# Mutating an antibody Fv against a DUF2442 domain-containing protein

Target, a DUF2442 domain-containing protein: MEPLVDITTVDVVGEYRLRLVFEDGTVGEVDFTGRDWRGVFEPLRDPAYFARVDVDPEGGTISWPNGADMAPEPLHEEARRNAVQPAPSTG

Starting Fv, numbered sequentially along each chain: VH: EVQLVESGPSLVKPSQTLSLTCSVTGDSIRLNHWNWIRKFPGNKLEFMGYIARRGKTYYKPSLKSRISITRDTSKNQYFLQLNSVTAEDTATYYCARKLGYDPNTNEASSYWGQGTSVTVSS VL: DIQMTQTTSSLSASLGDGITISCRASQDTEGKVNWYQQKPDGTVKLLIYYADNLKSGVPSRFSGSGSGTDYSLTISNLEQEDIATYFCQQEDKSSATFGGGTKLEIK

Modelled complex:
């Protein structure tokens, strides 16, 4: 069974950098610098448009005003690699 | 690989409810959004609606009073109910995974079942 | 609802030719137009997503273009396996609409 990794909060923390909070408690950053934005994502070539990101609570992910969104699972993987881990139980 | 298979009756009487099941393997239905689409005689496609990963449904306005899409995540299945059918509901019905974009692969995917033919006739 | 119009309902072409299928939306789709191939046996395959992105595994002789209300699918160097009906589709969170389809025959 695949766990749900829905995004509940997004904050813009730099040009093309986001801090994401997931339902499973993961908090981490994702970096889109240098991304090749095509099709519905072309408006994101403008950093001001990129910054208009918000959470779509029904999709459990981030979206932009034109309705473009992304699968949350790859974002969770990147955020976890760049996470402040939840305080570990002392082993 | 993701596979979708439609199942249900091939013949339904007018005024009754059409009920179809989509069985999904190779993916978890709770992680994606799921469409119902039909193809009429004459080869026209009509989007009917979808159920989102968090359970909200979206329906074509002309069908909204008659349609219900539900799911059972423990069986990895989702369902179509279409009430008060008439001969105009005769079609091949498809289930399909709604297009999803993965930013890490820079790729989107959509997968369709083979379709199931339904005739509405007395 | 957005209406999607494919004015050409059928096309006949020779092996090796190039063709273009047009699709017009009743209002700006912001690039949310996909192209699907339906083979005679009924199987459906995504070819192009978000106007111009080629799905992996689809031959490079397929391409998509367009913006706003006008979109096109181009198939170059036609092969026998390209016999199919081609549909454009607008799709967003709250709606989806298919074009009427263009049936391609190889003569």
């Amino acid at each position: 069974m695949e766990p749900l990794v829905d995004i509940t909060t997004v904050d813009v923390v730099g040009e093309y950098r986001l801090r994401l909070v997931f339902e499973d408690g993961t908090v981490g950053e994702v970096d889109f610098t240098g991304r090749d934005w095509r099709g519905v994502f072309e408006p994101l070539r403008d950093p001001a448009y990129f910054a208009r990101v918000d959470v779509d609570p029904e999709g459990g992910t981030i979206s932009w005003p034109n309705g473009a969104d992304m699968a949350p699972e790859p974002l969770h993987e990147e955020a976890r690699r760049n996470a402040v881990q939840p305080a570990p139980s002392t082993g | 690989e993701v596979q979708l298979v439609e199942s249900g009756p091939s013949l339904v009487k007018p005024s009754q409810t059409l009920s179809l099941t989509c069985s999904v393997t190779g993916d978890s239905i709770r992680l994606n959004h799921w469409n119902w689409i039909r193809k009429f005689p004459g080869n026209k496609l009509e989007f009917m609606g979808y159920i989102a990963r968090r359970g909200k449904t979206y329906y074509k306005p002309s069908l909204k009073s008659r349609i219900s899409i539900t799911r059972d995540t423990s069986k990895n299945q989702y369902f179509l109910q279409l009430n008060s059918v008439t001969a105009e509901d005769t079609a091949t019905y498809y289930c399909a995974r709604k297009l999803g974009y993965d930013p890490n692969t820079n790729e989107a995917s959509s997968y369709w079942g083979q379709g199931t033919s339904v005739t509405v006739s007395s | 609802d957005i209406q999607m119009t494919q004015t050409t309902s059928s096309l006949s072409a020779s092996l090796g030719d190039g063709i273009t299928i047009s699709c017009r939306a009743s209002q700006d789709t912001e690039g949310k137009v996909n192209w699907y191939q339906q083979k005679p046996d009924g199987t459906v395959k995504l070819l192009i997503y978000y106007a111009d992105n080629l799905k992996s595994g689809v031959p490079s002789r397929f391409s998509g273009s367009g913006s706003g209300t006008d979109y096109s699918l181009t198939i170059s160097n036609l092969e026998q396996e390209d016999i199919a009906t081609y549909f454009c589709q607008q799709e967003d969170k709250s709606s989806a609409t298919f074009g009427g389809g263009t049936k391609l025959e190889i003569k």

All structures and binding changes here are computed predictions, not measurements.

## CDR-H2 and CDR-H3

The first candidate carries VH R54Y. In CDR-H2, R54 forms salt bridges with target D6 and E23, hydrogen bonds to the backbone of P57 and rests against E58. Once the mutation is made, the binder is predicted to grip the target more loosely than the starting design does. The tyrosine variant has no reliable pose, but losing a positive charge beside these acids is a likely cost.

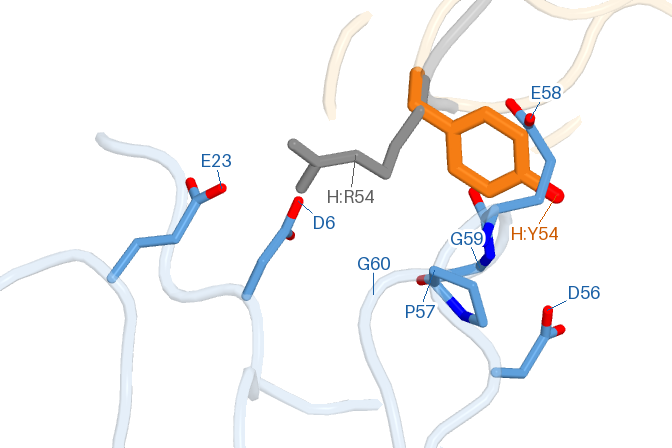
VH R54Y overlaid on the earlier pose near target D6, E23, P57 and E58, with the old side chain gray, the new one orange and target residues blue. Throughout, dashed lines are the polar contacts of just the one model drawn; a bond that most other predictions lack is treated as absent in the text.

VH P103L alters a CDR-H3 proline that lies against target M70, P74 and L75 while its backbone hydrogen bonds to R35. Upon this mutation, the complex is predicted to form less readily. Where the leucine sits is uncertain. It is also hydrophobic, so the proline's compact shape or its restraint on the loop may be what matters.

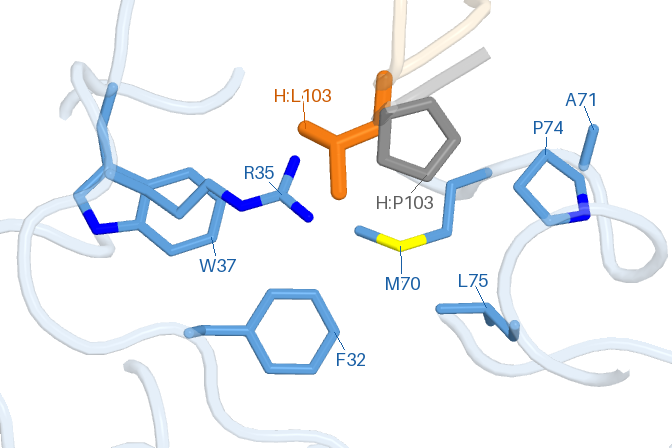
VH P103L with target R35, M70, P74 and L75.

VH R53N replaces a CDR-H2 arginine that pairs with target D6 and E73 and touches G59 and P72. In terms of predicted binding, the candidate is inferior to the starting design. Its placement is unresolved, but a short, neutral asparagine cannot supply either salt bridge.

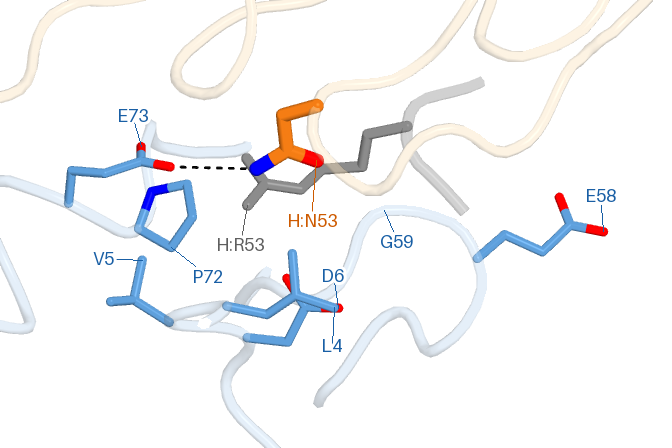
VH R53N with target D6, G59, P72 and E73.

The binder is next modified through VH K56D, at a CDR-H2 lysine resting on target E58. Its predicted affinity falls. No dependable structure emerges, though an aspartate here would plausibly be repelled by that glutamate.

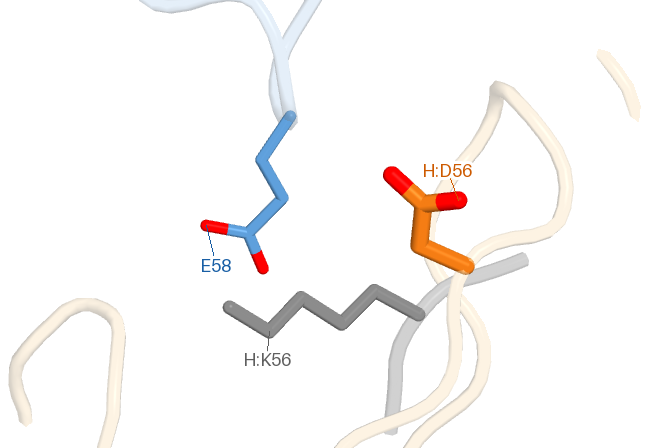
VH K56D beside target E58.

VH Y101W enlarges a CDR-H3 ring that lies on target F41, at a residue sharing a backbone hydrogen bond with target A71. With tryptophan in place, the binder is expected to hold the target more loosely than the starting design does. The pose is uncertain; the larger ring may not fit without disturbing the backbone pairing.

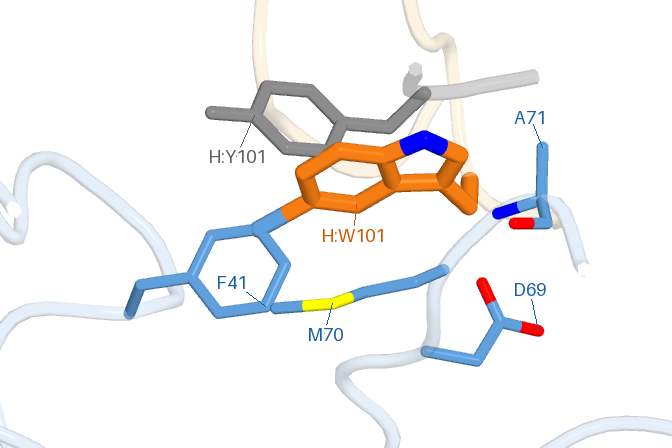
VH Y101W with target F41, D69, M70 and A71.

VH R54F returns to the arginine that bridges target D6 and E23. Upon this mutation, the modelled complex forms less readily, and the model cannot settle on an arrangement. Tyrosine and phenylalanine both fall short, which suggests that an aromatic ring, with or without a hydroxyl, is no substitute for the charge.

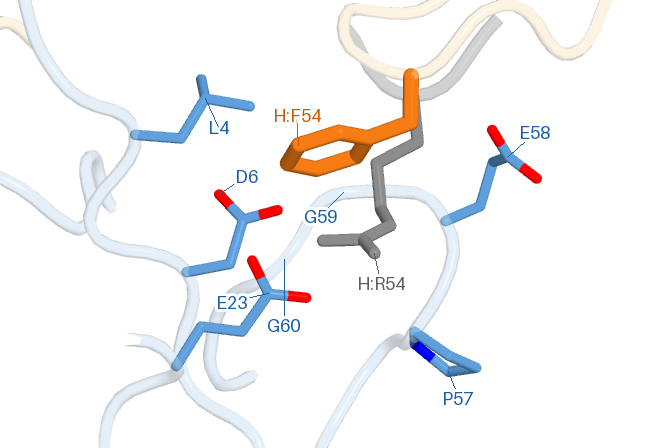
VH R54F overlaid on the earlier pose near target D6, E23, P57 and E58.

VH N104P changes a CDR-H3 asparagine whose only contact is target P74. For predicted binding, the candidate is on par with the starting design, which remains the best design so far. The asparagine's amide may contribute little, although the lack of a trustworthy pose makes that tentative.

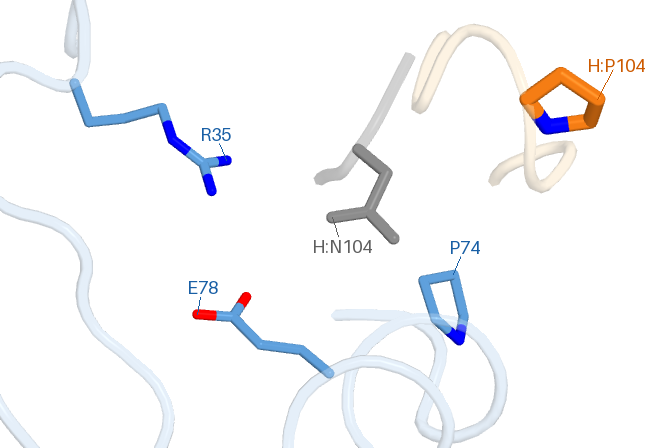
VH N104P overlaid on the earlier pose near target R35, P74 and E78.

## CDR-H1

Through VH L31S, a leucine lying against target E2 becomes a small polar residue. Predicted affinity rises sharply, and the candidate becomes the best design so far. The serine hydrogen bonds to target E73. Elsewhere, VH K56 and VL K93 both gain salt bridges to target E58, while VH R53 loses its packing on G59. A hydroxyl suits these acidic surroundings, but the gain could equally come from the wider resettling of the interface.

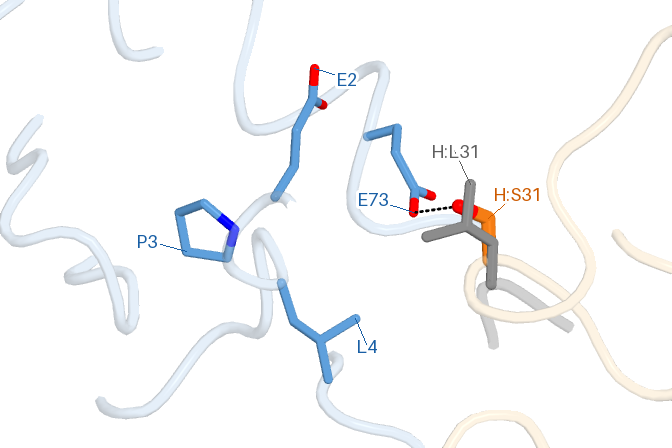
VH L31S with target E2, P3, L4 and E73.

On that background, VH H33Y replaces a histidine with no steady target contact. Once it is made, the binder is predicted to grip more tightly than the best design so far, and the mutation is carried forward. The tyrosine only grazes target E58 and G59. VH R53 and R54 now both lie against target L4, and R53 regains G59 but leaves P72, while VL K93 loses its bridge to E58. So light a direct contact explains little; the ring may help by repositioning the CDR-H2 arginines.

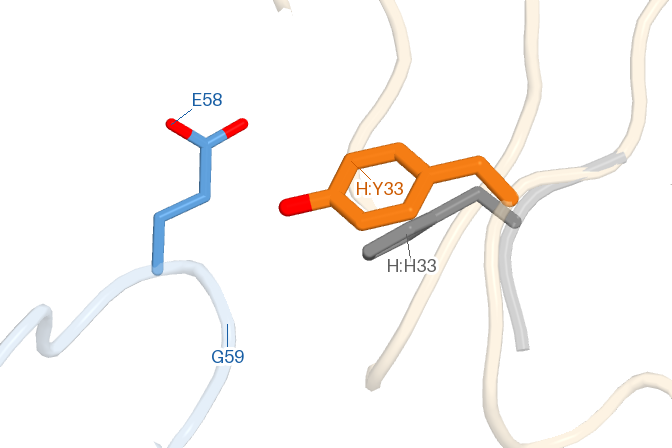
VH H33Y beside target E58 and G59.

## Loops facing the target's N-terminus and G39

VH R53M removes an arginine that now bridges target D6 and E73, hydrogen bonds to the backbone of V5 and lies along L4, G59 and G60. Upon this mutation, the complex is predicted to form far less readily than with the best design so far. No credible pose results. Methionine keeps much of the length but, like asparagine, has no charge, pointing to the positive tip as the feature that counts.

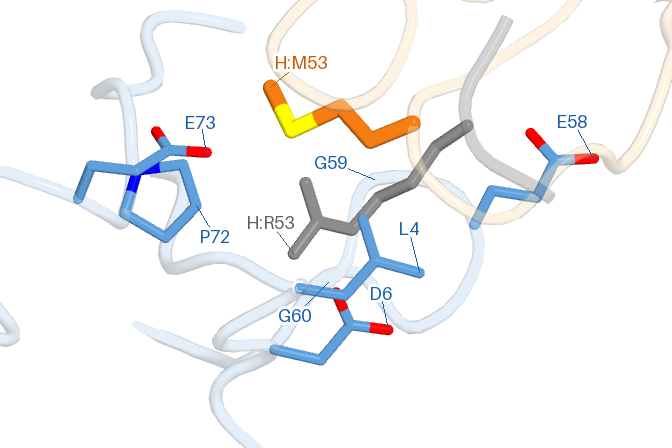
VH R53M with target L4, D6, G59, G60 and E73.

VL D52S shortens a CDR-L2 aspartate that just brushes target G39. In terms of predicted binding, it makes the binder far inferior to the best design so far. The variant cannot be placed with confidence, and that faint contact does not account for the loss.

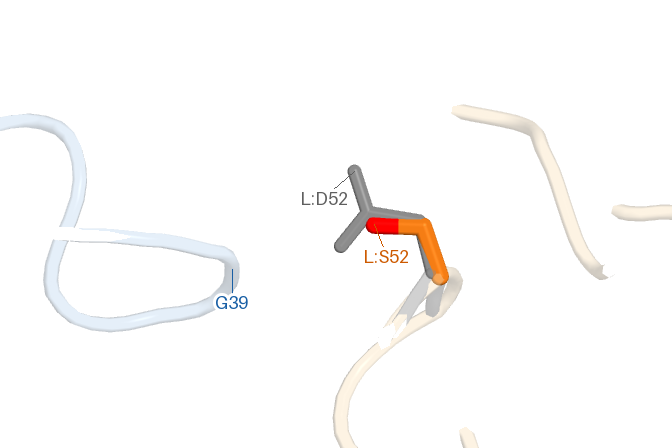
VL D52S overlaid on the earlier pose near target G39.

VH R30Y changes a CDR-H1 arginine that rests on target M1 and L4 and hydrogen bonds to the backbone of E2. Predicted affinity falls steeply, and the binding geometry is left unclear. A long, flexible hydrogen bond donor may follow the end of the target chain better than a stiff ring can.

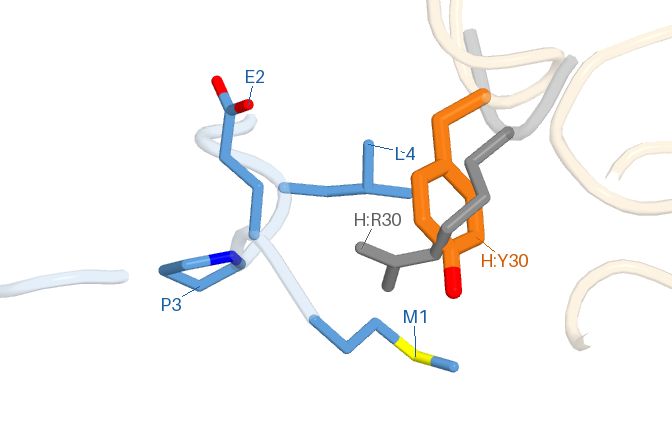
VH R30Y overlaid on the earlier pose near target M1, E2, P3 and L4.

## Around target D69 to P74

VH G100I adds a side chain at a CDR-H3 glycine that makes no lasting contact with the target. Once it is added, the binder is expected to grip more tightly than the best design so far, and this candidate takes its place. The isoleucine settles against target M70 and A71, while VH R53 gives up its contact with L4. The likely benefit is that a branched hydrocarbon covers nonpolar surface that glycine left unused.

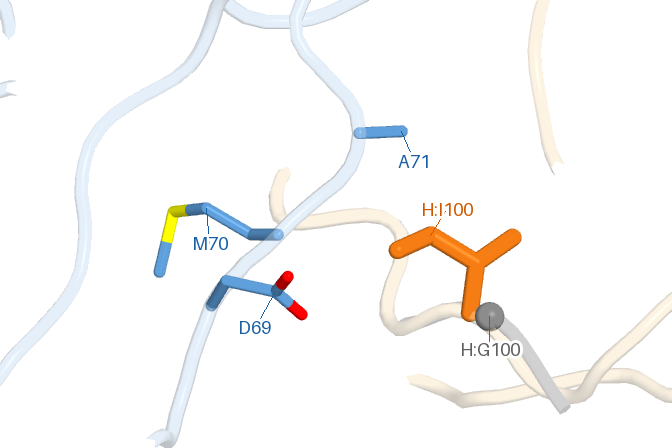
VH G100I with target D69, M70 and A71.

VH S31L restores leucine in place of the serine that hydrogen bonds to target E73. Upon this reversal, the modelled complex forms about as readily as with the best design so far, and serine stays. The leucine now lies against E73, whereas it originally touched E2. The hydrogen bond is therefore apparently dispensable here. With VH Y33 and I100 present, the interface may hold its arrangement with either residue.

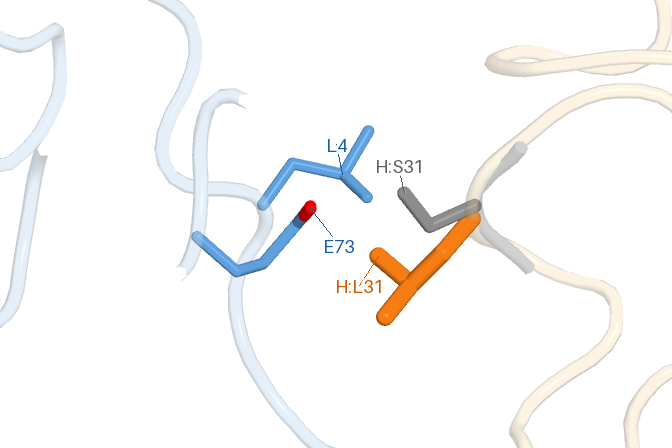
VH S31L with target L4 and E73.

VH Y101N replaces the tyrosine that now hydrogen bonds to target R35, lies against F41 and M70 and keeps its backbone pairing with A71. In predicted binding, the candidate is far inferior to the best design so far. The asparagine retains F41 and the A71 pairing and adds hydrogen bonds to the side chain and backbone of target D69, but loses R35 and M70. VH R53 gains packing on target D6, and VH N106 bonds to the backbone of D36. However, VH D102 and N104 come away from target P74, and VL Y50 from F41. The new polar bonds seem not to repay the lost packing. Together with the tryptophan result, this suggests that tyrosine's particular size and shape fit the site.

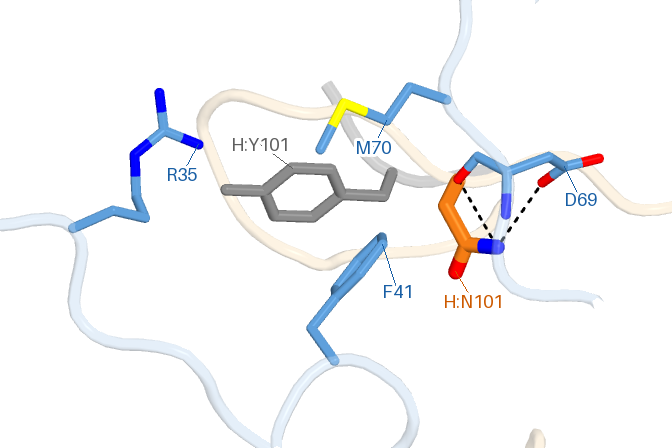
VH Y101N with target R35, F41, D69 and M70.

## What the target asks of a binder

The best design overall carries VH L31S, H33Y and G100I, and is predicted to bind far better than the starting design, with a confidently modelled interface.

Its sequence: VH: EVQLVESGPSLVKPSQTLSLTCSVTGDSIRSNYWNWIRKFPGNKLEFMGYIARRGKTYYKPSLKSRISITRDTSKNQYFLQLNSVTAEDTATYYCARKLIYDPNTNEASSYWGQGTSVTVSS VL: DIQMTQTTSSLSASLGDGITISCRASQDTEGKVNWYQQKPDGTVKLLIYYADNLKSGVPSRFSGSGSGTDYSLTISNLEQEDIATYFCQQEDKSSATFGGGTKLEIK

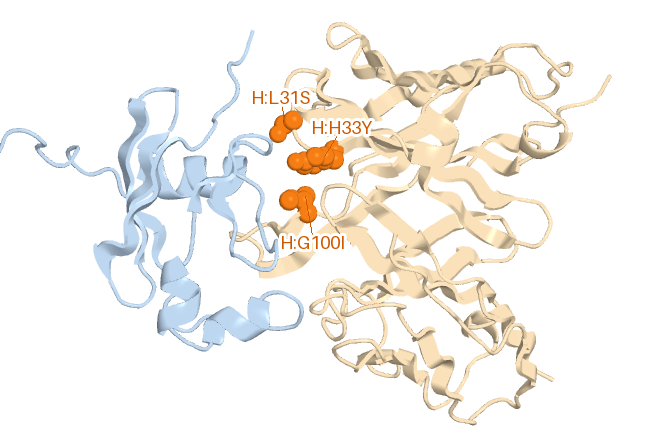
The whole final complex, with the target pale blue, the binder pale orange and side chains that differ from the start as orange spheres.

The predictions favor positive charge on CDR-H2, facing the target's acids. In the final model, VH R53 pairs with target D6, and VH R54 with D6 and E23. The neutral replacements tried at either position weaken predicted binding, as does an acid at VH 56 near target E58. Arginine is also preferred to tyrosine at VH 30, where it bonds to the backbone of target E2.

On CDR-H3, they favor closely fitted packing over target F41, M70, A71, P74 and L75: isoleucine at VH 100, tyrosine at 101 and proline at 103. Tryptophan or asparagine at 101 and leucine at 103 are best avoided. Tyrosine at VH 33 helps, perhaps indirectly. VH 104 seems to tolerate proline, and VH 31 accepts serine or leucine in the final background, although serine is strongly favored in the starting one.

On the VL side, K32 and Y50 meet the surface around target V40, and K93 pairs with target D56, though none of the three is tested by mutation. VL D52 bonds to the backbone of target G39 in the final model and is worth keeping: even where its contact looks marginal, serine in its place carries a large predicted cost.